The target is an XRE family transcriptional regulator.

Target sequence: MADAKIKYPEVGQRIRELREMRGFEQLDIANQLGYKSQSTISKWESGVNLPTGKKLILLAEMLDTSTDYILHGKISDTSTKEPTPTIDFKEMAAESMSYDGMPLNDEDIDLIASILETRMKNRDKE

Starting nanobody, numbered sequentially along the chain: QVQLQESGGGLVQAGGSLRLSCAASGSTSSLRLYGWYRQAPGKEREQVAGILSDGYTYYADSVKGRFTISRDNDTVYLQMNSLKPEDTAVYYCAAAPLGTRGLNGPNGYWGQGTQVTVSS

All structures and binding outcomes described here are computed predictions, and none comes from an assay.

If serine is introduced in place of Leu98, in the binder's CDR3 loop, binding is predicted to weaken. The leucine rests against Arg16, Glu17 and Glu20 on a target helix, whereas serine hydrogen bonds to Arg16 and Glu20. Contacts appear elsewhere, including a salt bridge from binder Arg101 to target Glu25, but binder Ser53 and Thr100 lose their hydrogen bonds to the helix. The gains apparently fail to cover the losses, and the starting design remains the reference for comparison.

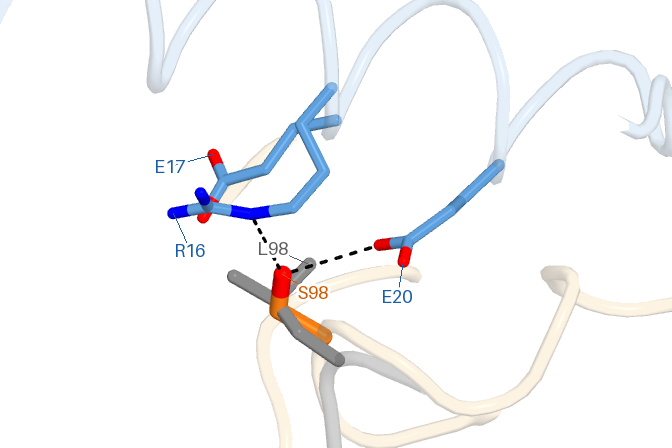
Serine (orange) in place of Leu98 (gray), with target Arg16, Glu17 and Glu20 (blue). Here and below, any dashes link polar atoms that lie close in one sampled model; some don't hold up in repeat predictions, and the text doesn't count them.

Per the model, phenylalanine in place of Leu103, in CDR3, probably boosts affinity. The leucine only grazes target Glu20, but the ring settles against target Met21, and binder Gln47 gains a hydrogen bond to target Arg22. Aromatic rings pair well with the polarizable side chain of methionine, which may explain the gain. This variant becomes the reference.

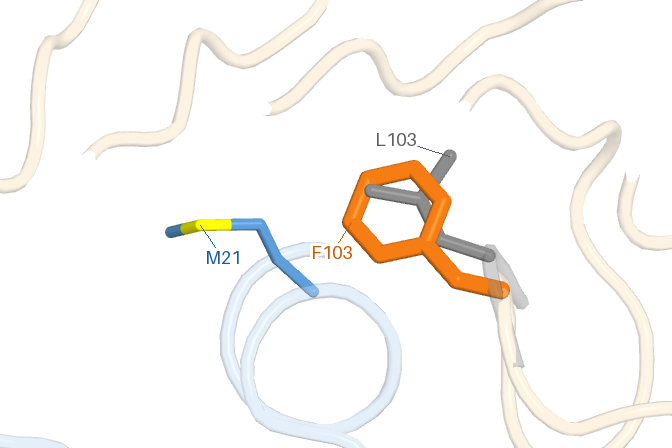
Phenylalanine in place of Leu103, with target Met21.

Arginine in place of Leu33 in CDR1 and valine in place of Leu52 in CDR2, applied together, are predicted to yield a far looser binder. In the reference, both leucines touch target Glu17 and Met21, with Leu33 also reaching Glu20 and Leu52 reaching Leu18 and Tyr69. The variant cannot be placed reliably on the target. Added charge or reduced bulk could each spoil this packing, but their effects cannot be separated, and neither mutation is kept.

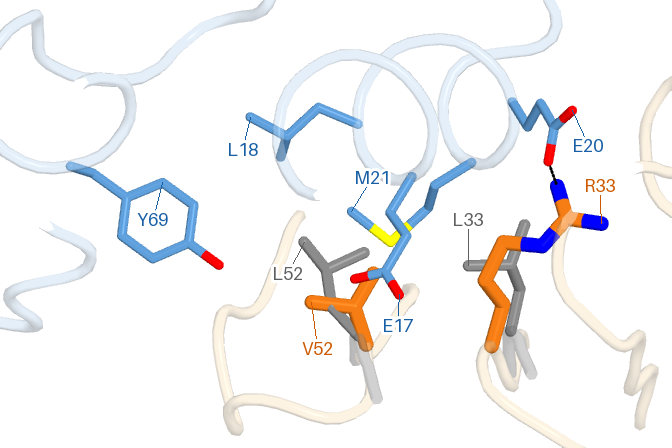
Arginine in place of Leu33 and valine in place of Leu52, with target Glu17, Leu18, Glu20, Met21 and Tyr69.

If serine is introduced in place of Asp54, in CDR2, binding is expected to weaken. Serine preserves the hydrogen bond to target Tyr69 but gives up the aspartate's contact with target Lys74. Binder Leu33, Gln47 and Leu52 also lose contacts with target Glu17, Arg22 and Leu18, respectively, suggesting a wider loosening in this background. The reference stands.

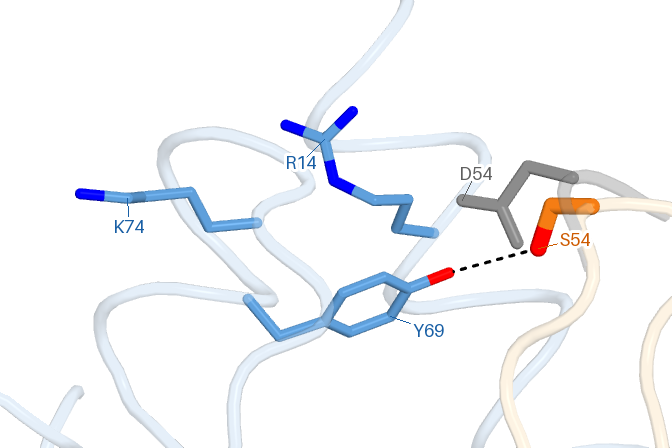
Serine in place of Asp54, with target Arg14, Tyr69 and Lys74.

Per the model, asparagine in place of Leu33 probably lowers affinity sharply. The leucine lies against target Glu17, Glu20 and Met21, while the variant finds no dependable binding arrangement. Asparagine is similar in size but polar, so the site appears to need a nonpolar surface. Leu33 stays.

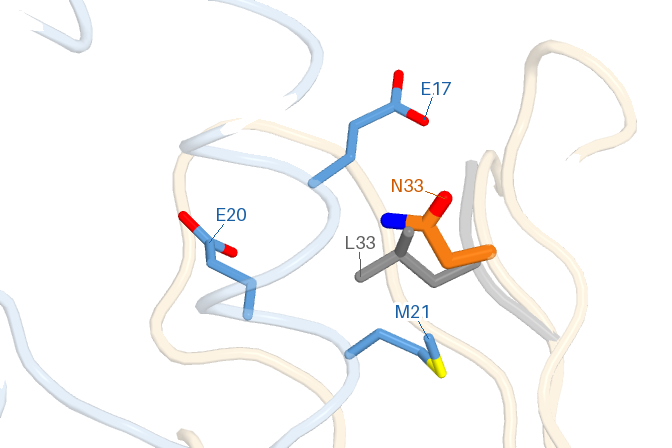
Asparagine in place of Leu33, overlaid on the reference pose, with target Glu17, Glu20 and Met21.

Tryptophan in place of Leu52, applied to this binder, yields much looser predicted binding. The leucine fits among target Glu17, Leu18, Met21 and Tyr69, and with tryptophan no convincing complex emerges. Both residues are hydrophobic, so the indole is plausibly too large for the space. Leu52 is retained.

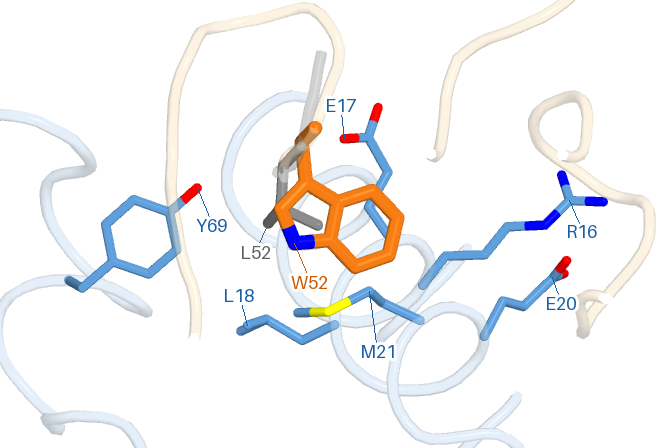
Tryptophan in place of Leu52, overlaid on the reference pose, with target Arg16, Glu17, Leu18, Glu20, Met21 and Tyr69.

If serines are introduced in place of both Asp54 and Leu98, binding is predicted to improve. Ser54 keeps the hydrogen bond to target Tyr69. Where Leu98 leans on target Arg16 and Glu17, Ser98 hydrogen bonds to both and stays snug against Glu17. Binder Arg32 gains a salt bridge to that glutamate, and binder Tyr56 a hydrogen bond to the backbone of target Asp64, although binder Gln47, Leu52 and Ser53 give up contacts.

Each serine is unfavorable when tried singly, Ser98 in a binder that still has Leu103. A reorganized polar network around target Glu17 may account for the reversal, but neither mutation can take the credit alone. Both join Phe103 in the new reference.

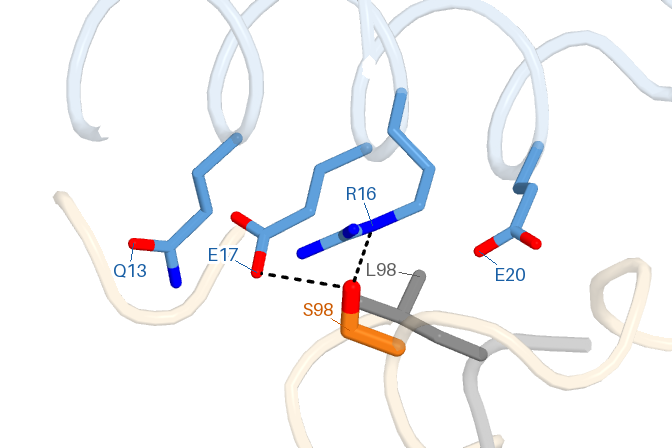
Serine in place of Leu98, with target Gln13, Arg16, Glu17 and Glu20.

Per the model, lysine in place of Arg101, in CDR3, probably leaves affinity about the same. Either residue hydrogen bonds to target Glu20 through its backbone, an interaction that exchanging one positive side chain for another should scarcely disturb. The reference keeps arginine.

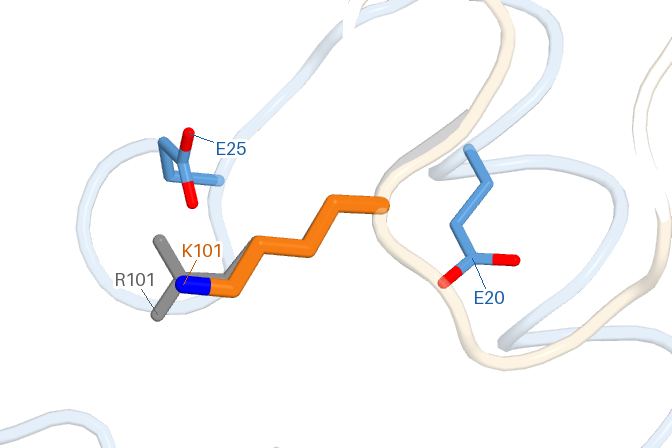
Lysine in place of Arg101, with target Glu20 and Glu25.

Valine in place of Gly55, applied to CDR2, is predicted to yield a far looser binder. Valine presses against target Ile75, which glycine only brushes, and binder Tyr56 gains contact with target Met21. However, binder Leu52 loses Met21, and the hydrogen bonds from binder Ser54 to target Tyr69 and binder Tyr56 to target Thr65 disappear. A branched residue may distort a loop that relies on glycine's flexibility. Gly55 stays.

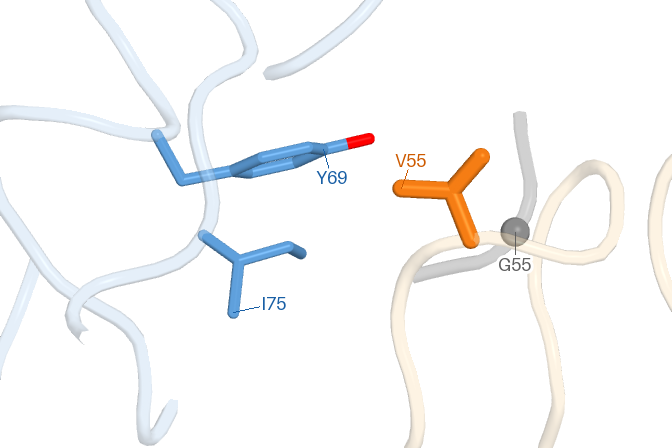
Valine in place of Gly55, with target Tyr69 and Ile75.

If lysine in place of Arg32 in CDR1 and methionine in place of Gly50 in CDR2 are introduced together, binding is expected to weaken greatly. Lysine makes no lasting contact, forfeiting the arginine's packing and salt bridge with target Glu17. The new methionine lies against target Met21, which glycine hardly reaches, and binder Ser98 gains a hydrogen bond to target Glu20. Meanwhile, binder Leu52 loses target Leu18, and binder Tyr56 loses contacts with target Asp64 and Thr65. The missing salt bridge and crowding in CDR2 could both contribute. Neither mutation is kept.

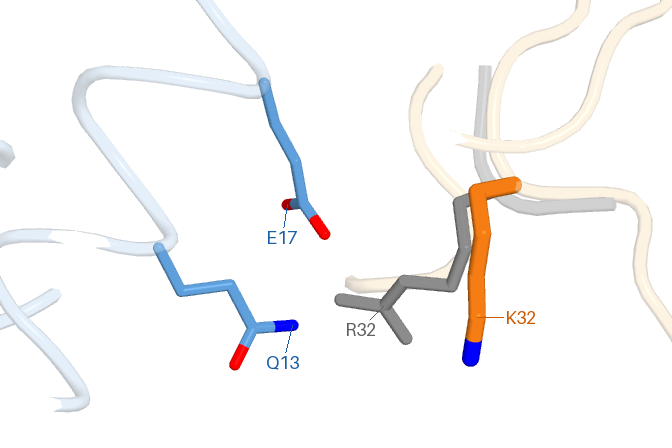
Lysine in place of Arg32, with target Gln13 and Glu17.

Per the model, serine in place of Leu33 probably lowers affinity by a wide margin. The leucine's contacts with target Glu17 and Glu20 give way to a faint touch on Met21, and binder Arg32 no longer lies against Glu17. As with asparagine, a polar side chain seems unable to replace leucine's hydrocarbon surface. The reference is unchanged.

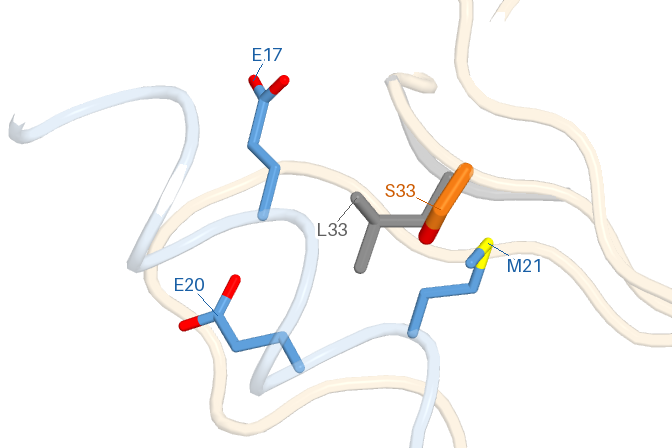
Serine in place of Leu33, with target Glu17, Glu20 and Met21.

Serine in place of Arg32, applied to this binder, yields looser predicted binding. Short and uncharged, serine scarcely reaches target Glu17, so the salt bridge and packing are lost, along with the hydrogen bond from binder Ser98 to that glutamate. This single mutation suggests that the arginine helps organize the polar contacts there, and Arg32 is retained.

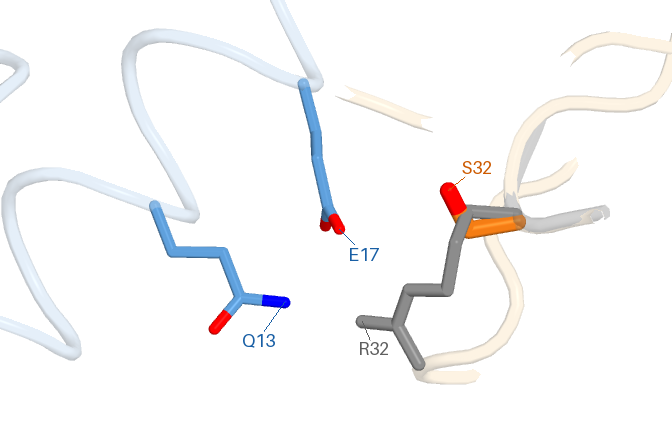
Serine in place of Arg32, with target Gln13 and Glu17.

If phenylalanine is introduced in place of Tyr56, in CDR2, binding is predicted to improve. The hydrogen bonds to target Thr65 and the backbone of target Asp64 go, but the ring still nestles among target Leu18, Thr65, Tyr69 and Ile75, and now meets Met21 too. In this largely nonpolar site, the hydroxyl's bonds may not repay the cost of removing it from water. The variant becomes the reference.

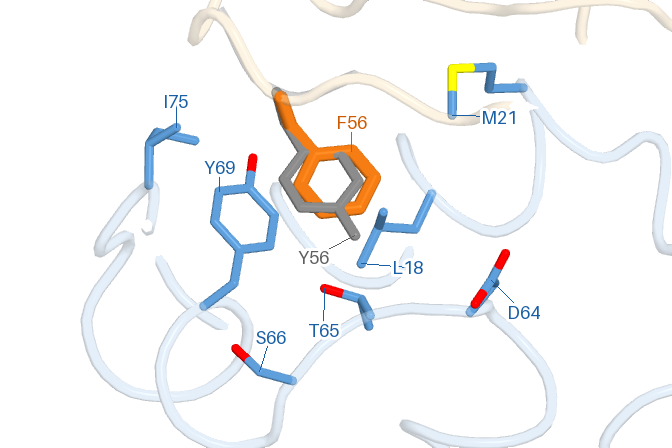
Phenylalanine in place of Tyr56, with target Leu18, Met21, Asp64, Thr65, Ser66, Tyr69 and Ile75.

Per the model, arginine in place of Gly102, in CDR3, probably lowers affinity steeply. Glycine skims target Glu20, and arginine makes only a glancing contact with target Arg19. The binder shifts on the target: its Ser98 gains a hydrogen bond to Glu20, but its Thr100 and Arg101 lose their backbone bonds to that residue, and its Phe103 leaves target Met21. The loop seemingly cannot accommodate the long side chain and hold its position. Gly102 stays.

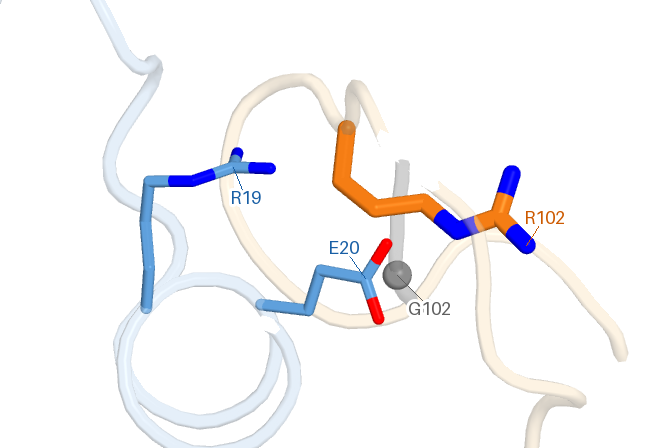
Arginine in place of Gly102, with the reference binder overlaid on the new pose beside target Arg19 and Glu20.

Tyrosine in place of Gly102, applied to this binder, is predicted to yield much looser binding. Unlike glycine, tyrosine lies firmly against target Glu20 and Gly23 and hydrogen bonds to Glu25. Yet the bonds from binder Ser98 to target Glu17 and from the binder's Arg101 backbone to target Glu20 are lost. As with arginine, bulk here appears to disturb the rest of CDR3, and the mutation is dropped.

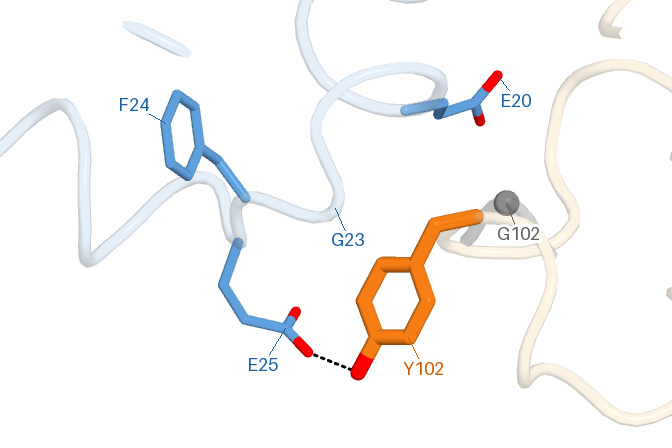
Tyrosine in place of Gly102, with target Glu20, Gly23, Phe24 and Glu25.

The best design overall carries serines in place of Asp54 and Leu98 and phenylalanines in place of Tyr56 and Leu103. It is predicted to bind far better than the starting nanobody, and its interface is modelled with confidence.

Final sequence: QVQLQESGGGLVQAGGSLRLSCAASGSTSSLRLYGWYRQAPGKEREQVAGILSSGFTYYADSVKGRFTISRDNDTVYLQMNSLKPEDTAVYYCAAAPSGTRGFNGPNGYWGQGTQVTVSS

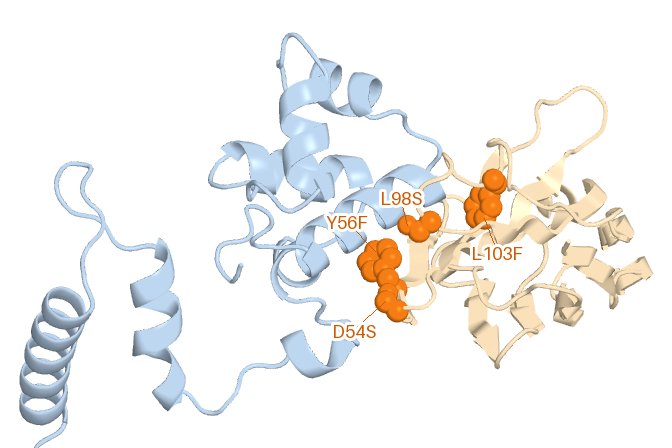
The final complex, with the target pale blue, the binder pale orange and the mutated side chains as orange spheres.

The predictions favor a binder that covers the target helix from Glu17 to Met21, and the neighboring Tyr69 and Ile75, with well-fitted nonpolar side chains. On the binder, these are leucines at 33 and 52 and phenylalanines at 56 and 103. Polar contacts complete the interface: binder Arg32 and Ser98 engage target Glu17, binder Ser54 bonds to target Tyr69, and the backbone of binder residues 99 to 101 holds target Glu20. The serines are favored as a pair, and position 101 accepts lysine or arginine.

The predictions disfavor polar residues at binder position 33, tryptophan at 52, loss of the arginine at 32, and bulky replacements for Gly55 or Gly102, even when the larger side chain makes new contacts of its own.